The target is a DUF5063 domain-containing protein from Bacteroidota.

Target sequence: MSVDNIAKTKDFITFVDRARNFCTFLETHQNDNYKSFISDIQKQLIELYTFARTLPDFDLPDRDIAEIDISDDDIRDLLSFTRKRLRGPFYWIVFDPTDHSDTASVCGDLVDDLGDMYKDIKTFLTGFDDADDDVKQNALWHLKWSFDNHWNDHCMNAIYAIHYFLKHAD

Starting nanobody, numbered sequentially along the chain: QVQLVESGGGLVQPGGSLRLSCAASGFTFSDYIMNWYRQVPGQGLEWVTSINTWEFPYYADSVKGRFTVSRDNPKSTVSLQMNSLKPEDTGVYYCMAAGSGFGAGKHWGQGTQVTVSS

Folding the sequences together gives this model.
Amino acid sequence: MSVDNIAKTKDFITFVDRARNFCTFLETHQNDNYKSFISDIQKQLIELYTFARTLPDFDLPDRDIAEIDISDDDIRDLLSFTRKRLRGPFYWIVFDPTDHSDTASVCGDLVDDLGDMYKDIKTFLTGFDDADDDVKQNALWHLKWSFDNHWNDHCMNAIYAIHYFLKHAD
Amino acid sequence: QVQLVESGGGLVQPGGSLRLSCAASGFTFSDYIMNWYRQVPGQGLEWVTSINTWEFPYYADSVKGRFTVSRDNPKSTVSLQMNSLKPEDTGVYYCMAAGSGFGAGKHWGQGTQVTVSS
């Protein structure tokens, strides 16, 4: 699917709006209480997942597109503030709950989930906001790939973990 | 082939220090949360510390302030600096890598013995 076709769809327009809100929410250093903070994150993750599920497959552009370089140091600084607002980002999860031959838990980390999502989503937004349609097209392909192969798991795990963090908030 | 190889264990007196290292190969190290666990004789496996892909560390209450975890992503290593060691720190220390997404998994090292004895 091309940039011109997807840019007009309601679900994609909504996805981009939610992606911008998510990145802005993490970039903004607010003094929210803990419960409101994790509740707001969870709502945004649910909406991101909902609309990311509607993404079609995209074509790659015909030319090489330079990798978008988002500073890992800048993300790490952002996440240091997020981490201070969390009371214990660790949670246990099974790697694949449908694989009954592997029941061993793995260590999940909400800061890691949010950071990995932020990097993938911010990378997409940066490319999609470029004036060059080939840069936009490349960003769309990588958005779909990263959702399917990376941050869909982070997103779902974070939603699950926050559900339990909210049970114990107080 | 995925491998995690721990080193740096040994015998040390109470109050002493040890530095454990875990060398990783066969996966994209920077995408994995790295963990240290310990097996105390006659007890279950105990989580000690983790360091996430953004290099933020987390510690069990029993080791907080005494242990420091770090990672070197270019060298694919995680380290555990253990200071002010106590007899109750005795055990086999395991490195564990946990990833997510496509092709990710959970991988354990062979363990290294730490003995704290007067």

All structures, and every verdict on whether binding rises, falls or holds, are computed rather than measured.

The first round makes Thr53Met in CDR2, where the threonine hydrogen-bonds to target Asp112 through both backbone and side chain. Predicted affinity is much lower, and the starting design remains the current lead. The mutant cannot be placed reliably on the target. Methionine is longer and has no hydroxyl, so it probably suits this acidic spot poorly.

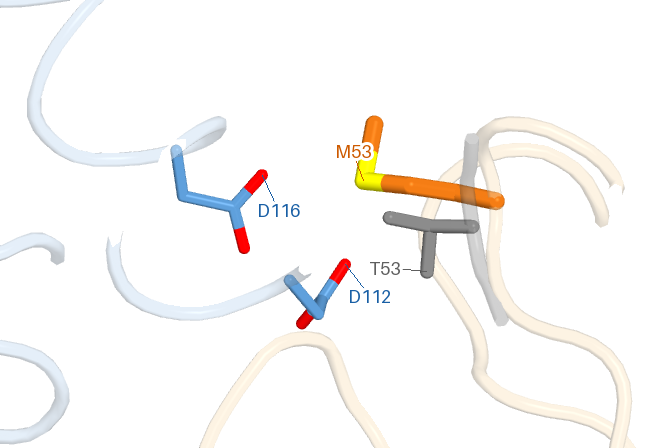
Thr53Met near target Asp112 and Asp116, with the old side chain gray, the new one orange and target residues blue. These views use one predicted model apiece and draw its polar contacts as dashes; only those that persist from model to model count as bonds in the text.

Phe56Ala + Lys106His alters CDR2 and CDR3. Phe56 lies against target Arg76, Leu79, Ser80, Arg83 and Val111, while Lys106 touches target Val106 and bonds to the Ser105 backbone. The pair is expected to reduce affinity sharply and is dropped. No dependable binding mode emerges. Losing the ring's broad contact is a plausible cause, though the histidine may contribute.

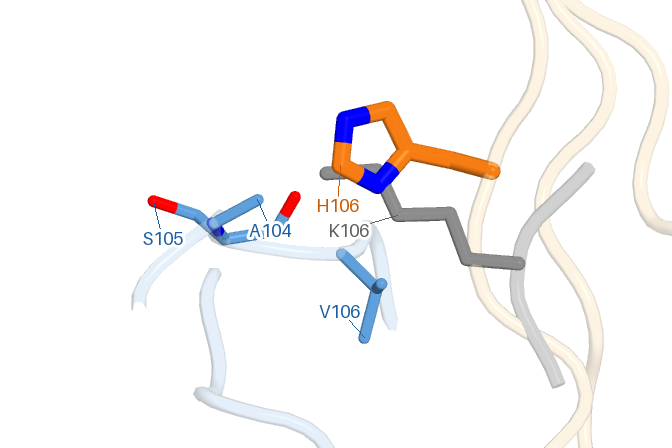
Lys106His beside target Ala104, Ser105 and Val106.

Next comes Ser50Lys + Trp54Glu + Gly101Tyr + Ala104Asp. Ser50 touches target Phe90, Gly101 bonds through its backbone to Asp153, and Ala104 grazes Phe95. Trp54 rests on target Asp72, Ile75, Leu79, Gly115 and Lys119, with hydrogen bonds to Arg76 and Asp116. Predicted affinity is far lower, so none is kept. The mutant's position is uncertain, but glutamate is a likely misfit in tryptophan's partly hydrophobic, aspartate-flanked site.

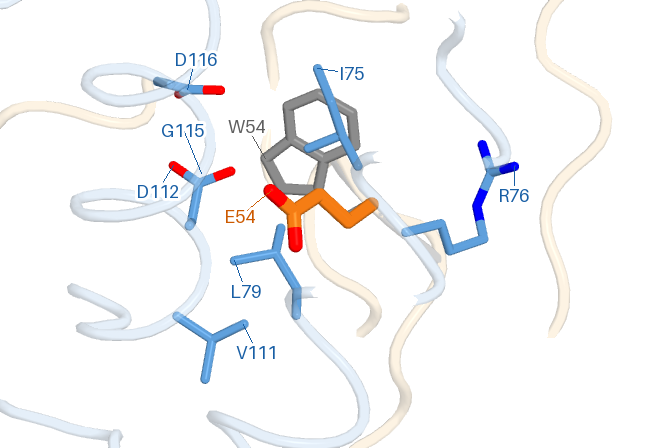
Trp54Glu laid onto the earlier design's pose, among target Ile75, Arg76, Leu79, Asp112 and Asp116.

Ala98His changes a CDR3 residue that has no lasting target contact. The mutation is expected to enhance affinity, and this design becomes the current lead. Histidine reaches target Phe95, Val106 and Cys107 and hydrogen-bonds to the Cys107 backbone. Binder Ser50 also meets Cys107, while framework Tyr37 leaves target Trp92. A polar ring seems well suited to filling the gap beside an exposed strand backbone.

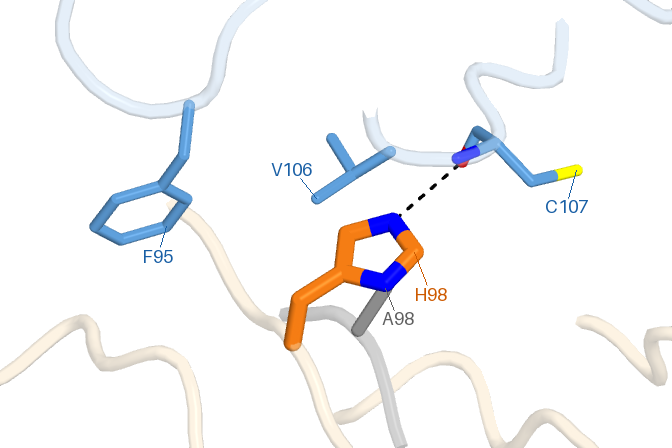
Ala98His with target Phe95, Val106 and Cys107.

Gly99Ser + Ser100Phe + Gly101Ser + Ala104Glu also falls in CDR3. Gly99 and Ala104 only brush target Phe95, Ser100 touches Asp153 and bonds to His154, and Gly101 bonds to Asp153. Predicted affinity is higher, and the whole set joins the current lead. Phe100 settles on target Ile93, Phe95 and Val106, although binder His98 loses Phe95. The other new side chains make little or no contact. Covering this hydrophobic patch may outweigh the lost hydrogen bonds, but the round does not isolate that effect.

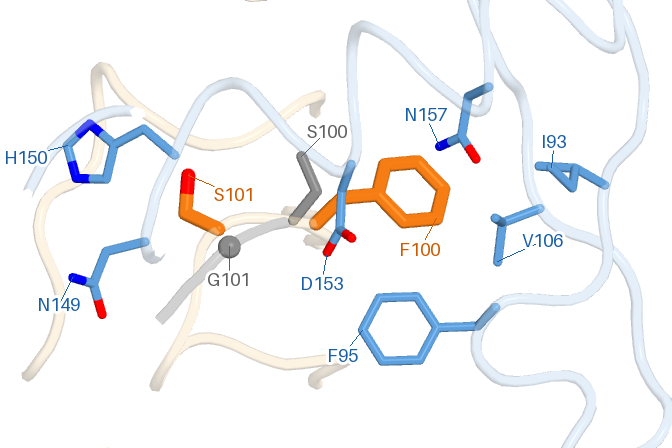
Ser100Phe + Gly101Ser near target Ile93, Phe95, Val106, Asn149 and His150.

In Tyr58Ile + Phe102Tyr, the outgoing CDR2 tyrosine touches target Phe90, and the CDR3 phenylalanine lies against target Asn149 with a backbone-to-backbone hydrogen bond. Together they are expected to enhance affinity, and both are carried forward. The new residues make the same contacts as the old, leaving the gain unexplained.

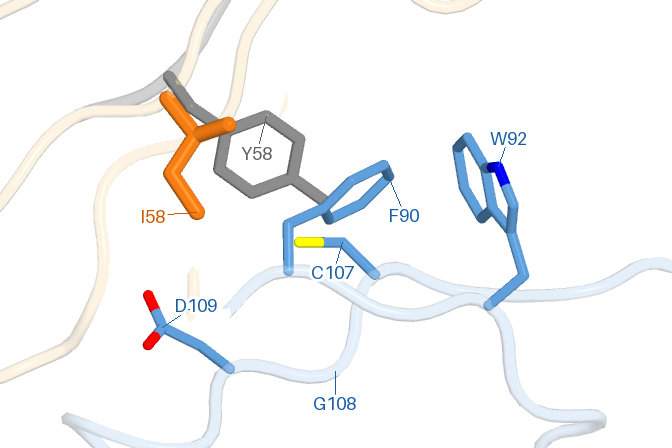
Tyr58Ile near target Phe90, Trp92 and Asp109.

Phe56Trp + Tyr102Asp replaces the ring on the target's Arg76–Arg83 helix and the ring on target Asn149. Predicted affinity is lower, and the current lead stands. Trp56 keeps the same partners, but binder Trp54 loses target Asp116 and Lys119, and Glu55 loses its salt bridge to Arg76. The binder's new Asp102 still bonds to Asn149 but sits near target Asp153. Crowding in CDR2, charge repulsion or both could be responsible.

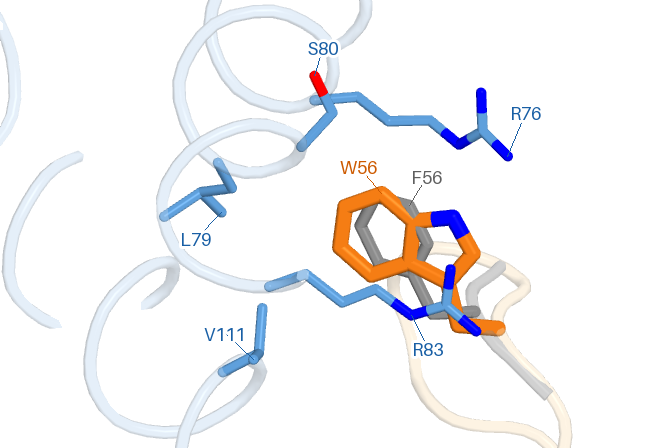
Phe56Trp against target Arg76, Leu79, Ser80, Arg83 and Val111.

The following round tests His98Ala + Phe100Ser + Tyr102Phe + Glu104Arg. In the current lead, His98 holds target Val106 and Cys107, Phe100 touches Phe95, Val106 and Asp153, Tyr102 pairs with Asn149, and Glu104 skims Phe95. The combination is expected to reduce affinity greatly and is set aside. Ala98 loses the Cys107 bond, Ser100 retains only Phe95, and Arg104 adds nothing. Phe102 gains target Trp145 and His150, apparently too little to offset the shrinking of two side chains.

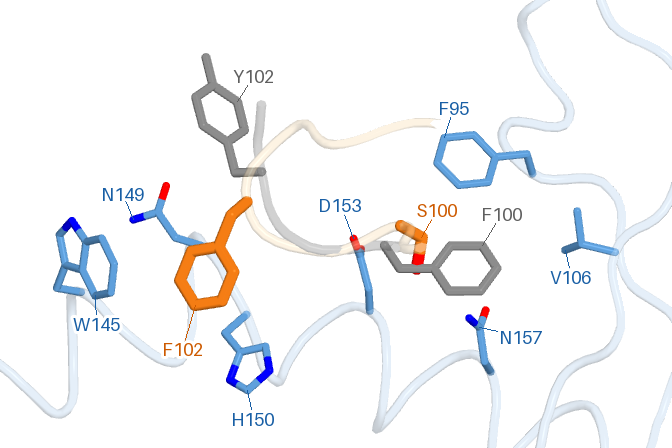
Phe100Ser + Tyr102Phe near target Phe95, Val106, Trp145, Asn149 and His150.

With Ile58Ala + Gly105Ser, the residues replaced are an isoleucine on target Phe90 and a CDR3 glycine that just reaches Phe95. Predicted affinity is about the same, and the current lead is retained. Both contacts survive, while binder Glu104 gains Phe95 and a bond to the target's Asp96 backbone but approaches Asp153. Position 58 seems not to need bulk, unless opposing effects cancel.

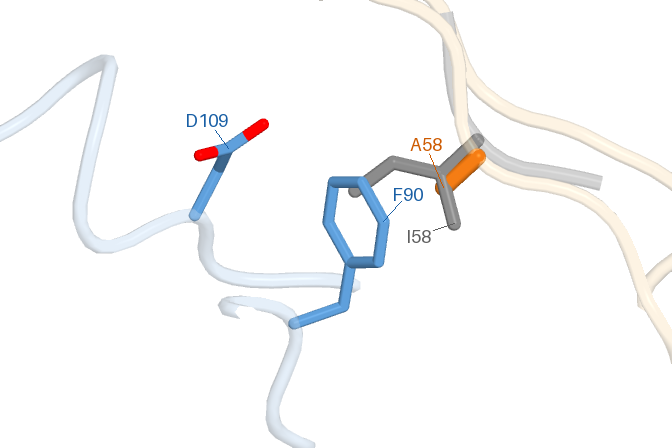
Ile58Ala near target Phe90 and Asp109.

Ile58Tyr + His98Ala + Ser99Gly + Phe100Ser restores starting residues at the contacts with target Phe90, with Val106 and Cys107, and around Phe95. Predicted affinity is much lower, and the reversions are discarded. Tyr58 bonds to target Arg83 and touches Pro89 and Phe90. However, Ala98 has no stable contact, Ser100 only grazes His154, and Tyr102 leaves Asn149. CDR3 probably needs its rings to stay seated.

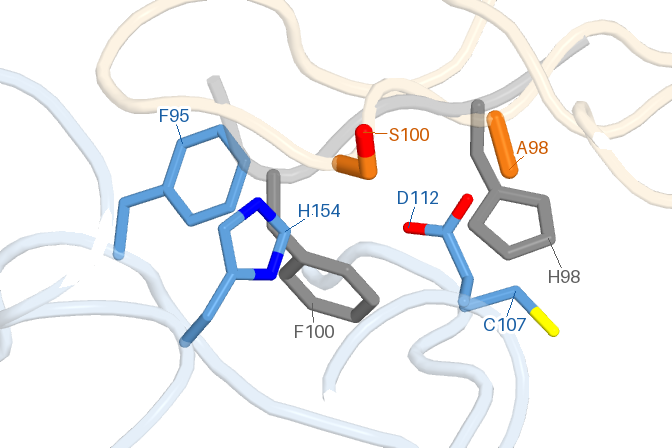
Phe100Ser + His98Ala, with the old binder laid onto the new pose, near target Phe95, Cys107 and His154.

Glu55Gly + Ile58Tyr + Ser99Gly + Phe100Ser involves the salt bridge to target Arg76, along with the Phe90 contact and the residues by Phe95. This set is expected to reduce affinity substantially and is not adopted. Gly55 makes no steady contact, Tyr58 shifts to target Pro89 and Asp109, Ser100 bonds to His154, and Tyr102 trades Asn149 for Asp153. Keeping binder His98 appears insufficient when both the salt bridge and the hydrophobic cover are gone.

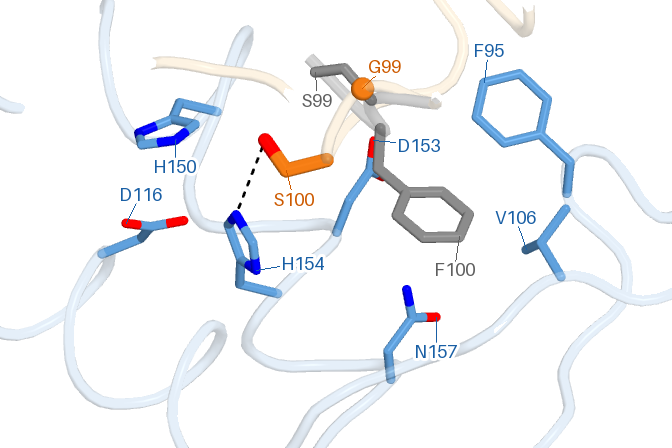
Phe100Ser + Ser99Gly near target Phe95, Val106, Asp153 and His154.

Another round combines Glu55Gly + Ile58Glu + Phe100Ser + Tyr102Phe, at residues touching target Arg76, Phe90, the Phe95 patch and Asn149, respectively. Predicted affinity is lower, leaving the current lead in place. The Arg76 bridge disappears and Ser100 makes only glancing contacts. Glu58 forms a salt bridge with target Arg83 and Phe102 holds on to Asn149, which may explain why the drop is milder than in the previous round.

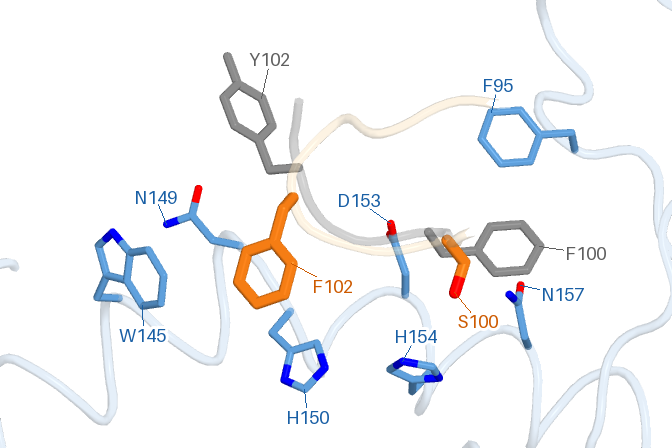
Phe100Ser + Tyr102Phe near target Phe95, Asn149, Asp153 and His154.

Ile33Tyr alters a CDR1 residue whose sole partner is target Asp112. Predicted affinity is higher, making this the current lead. Tyrosine extends along target Cys107, Gly108, Asp109 and Asp112 and hydrogen-bonds to the Asp109 backbone. Binder Phe100 gains Gly108 and His154, while Asn52 stops packing against Asp109. The flat ring likely fits over the glycine, where no side chain obstructs it, with the hydroxyl adding a polar anchor.

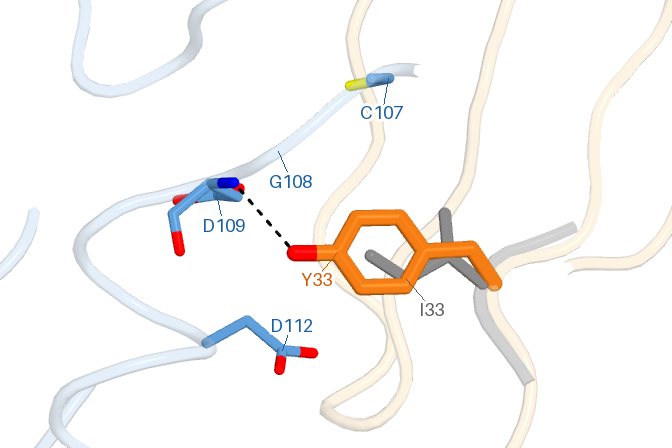
Ile33Tyr along target Cys107, Gly108, Asp109 and Asp112.

Ser50Thr + Phe56Thr + Phe100Asn + Lys106Asn follows. Ser50 touches target Cys107, Phe56 covers the Arg76–Arg83 helix, and Phe100 covers the Phe95 patch. Lys106 touches target Phe95 and Val106 and forms a salt bridge with the target's Asp102. A large reduction in affinity is expected, and nothing is carried forward. Thr50 keeps its contact and Asn106 hydrogen-bonds to that aspartate, but Thr56 scarcely reaches the target and Asn100 retains only His154. Small polar residues probably leave both hydrophobic surfaces uncovered.

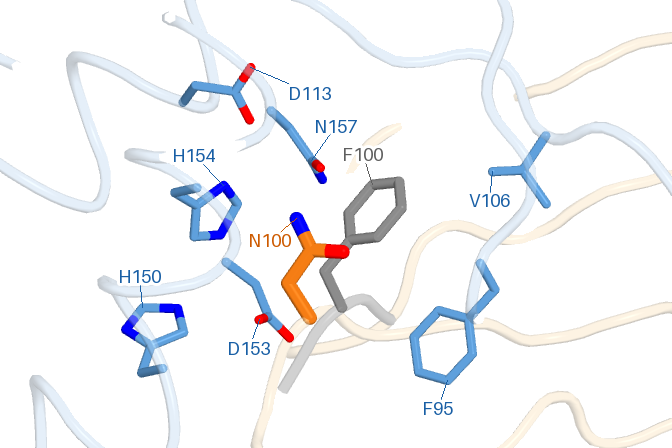
Phe100Asn near target Phe95, Val106, Asp153 and His154.

Tyr33Asn + Phe56Met + Ile58Thr + Ser99Thr changes the contacts with target Cys107–Asp109, the Arg76–Arg83 helix, Phe90 and, marginally, Phe95. Predicted affinity is lower, so the current lead is unchanged. Asn33 only brushes target Cys107 and Asp112, and Met56 keeps most of the phenylalanine's partners but loses Arg76. Both threonines preserve the old contacts. Reduced coverage at positions 33 and 56 is the likeliest cause.

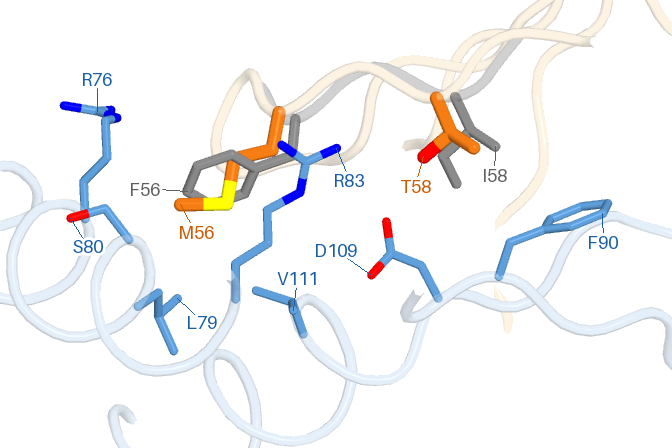
Phe56Met + Ile58Thr near target Arg76, Leu79, Arg83, Phe90 and Val111.

In Tyr33Ile + Trp54Tyr + Glu55Asp + Phe100Ser, Tyr33 starts on the target's Cys107–Asp109 strand, Trp54 between the Ile75 and Asp116 helices, Glu55 at Arg76, and Phe100 on the Phe95 patch. Predicted affinity is far lower, and the set is dropped. Tyr54 remains well engaged, though without Asp72 and Lys119, and Asp55 keeps the salt bridge. Ile33 reaches only Asp112, Ser100 touches little, and His98 no longer packs against Cys107. The weakened hold on the strands probably matters most.

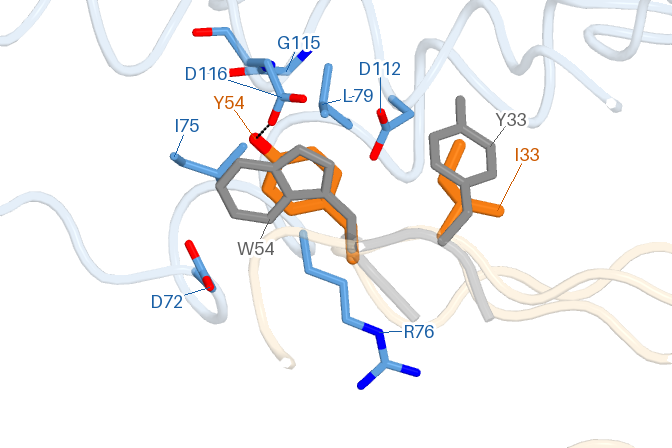
Trp54Tyr + Tyr33Ile near target Ile75, Arg76, Leu79, Asp112 and Asp116.

Tyr33Trp + Ser99Val replaces the tyrosine bonded to the target's Asp109 backbone and the serine grazing Phe95. The pair is expected to reduce affinity strongly and is not kept. Trp33 covers the same residues but bonds to Asp112 instead, His98 loses its packing against Cys107, and Val99 still hardly touches Phe95. These modest shifts do not readily explain so large a drop. The indole may crowd the strand, or valine may distort CDR3.

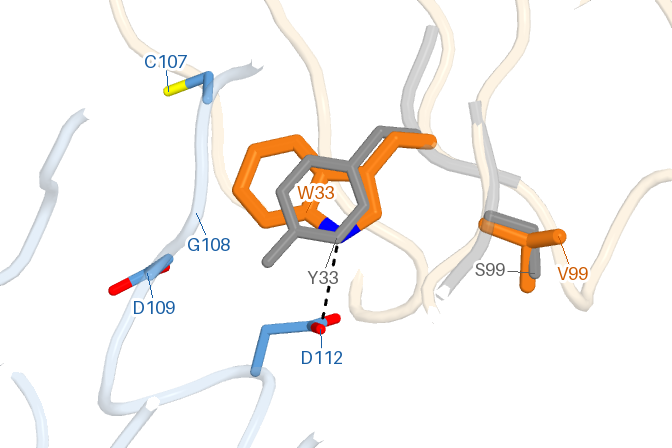
Tyr33Trp + Ser99Val with target Cys107, Gly108, Asp109 and Asp112.

Asn35Leu + Ser50Lys + Phe100His + Glu104Trp changes a light CDR1 contact and a firmer CDR2 contact with target Cys107, plus the ring on the Phe95 patch and a glutamate at its edge. Predicted affinity is much lower, and the current lead stays. Leu35 makes no stable contact, Lys50 gains a salt bridge to target Asp109, and Trp104 rests on Phe95. His100 keeps only Phe95, suggesting that a smaller, more polar ring cannot replace phenylalanine, though the other mutations may share responsibility.

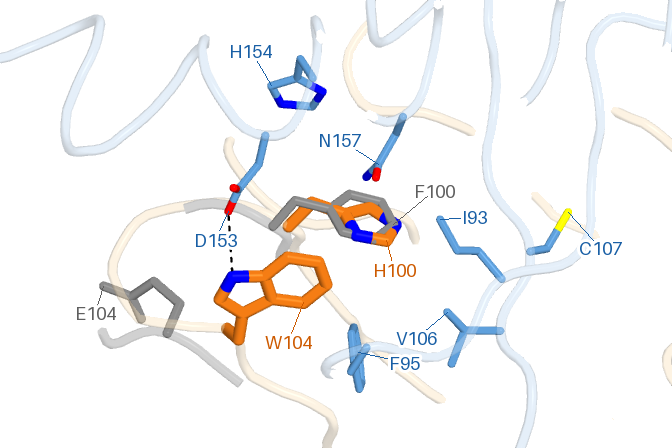
Phe100His + Glu104Trp near target Ile93, Phe95, Val106 and His154.

The best design overall carries Ile33Tyr + Tyr58Ile + Ala98His + Gly99Ser + Ser100Phe + Gly101Ser + Phe102Tyr + Ala104Glu. Its predicted affinity is far higher than the starting design's, and its interface is modelled with confidence.

Final sequence: QVQLVESGGGLVQPGGSLRLSCAASGFTFSDYYMNWYRQVPGQGLEWVTSINTWEFPIYADSVKGRFTVSRDNPKSTVSLQMNSLKPEDTGVYYCMAHSFSYGEGKHWGQGTQVTVSS

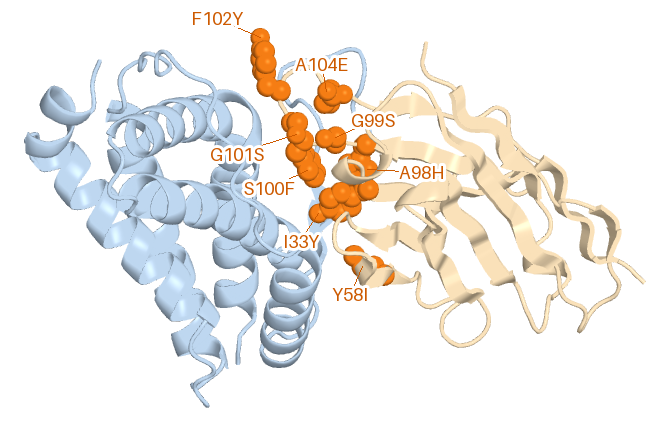
The final complex, with the target pale blue, the binder pale orange and side chains that differ from the start as orange spheres.

Against this target, the predictions favor rings along its strands. The clearest cases, each tested alone, are binder Tyr33 and His98, which combine packing with hydrogen bonds to the backbones of target Asp109 and Cys107. Binder Phe100 covers target Ile93, Phe95 and Val106, and every variant replacing it has lower predicted affinity, although all carry other mutations.

On the helices, the predictions favor keeping binder Thr53 at target Asp112, Trp54 between Ile75 and Asp116, an acidic residue at 55 for Arg76, and Phe56 against Leu79 and Val111. Binder Tyr102 pairs with target Asn149, and Lys106 complements the target's Asp102. Position 58 appears to tolerate a smaller side chain.

The predictions argue against methionine at binder position 53 and, less directly, against small or polar residues at 56 and 100, an acid at 102 beside target Asp153, and extra bulk at 33 and 99 together.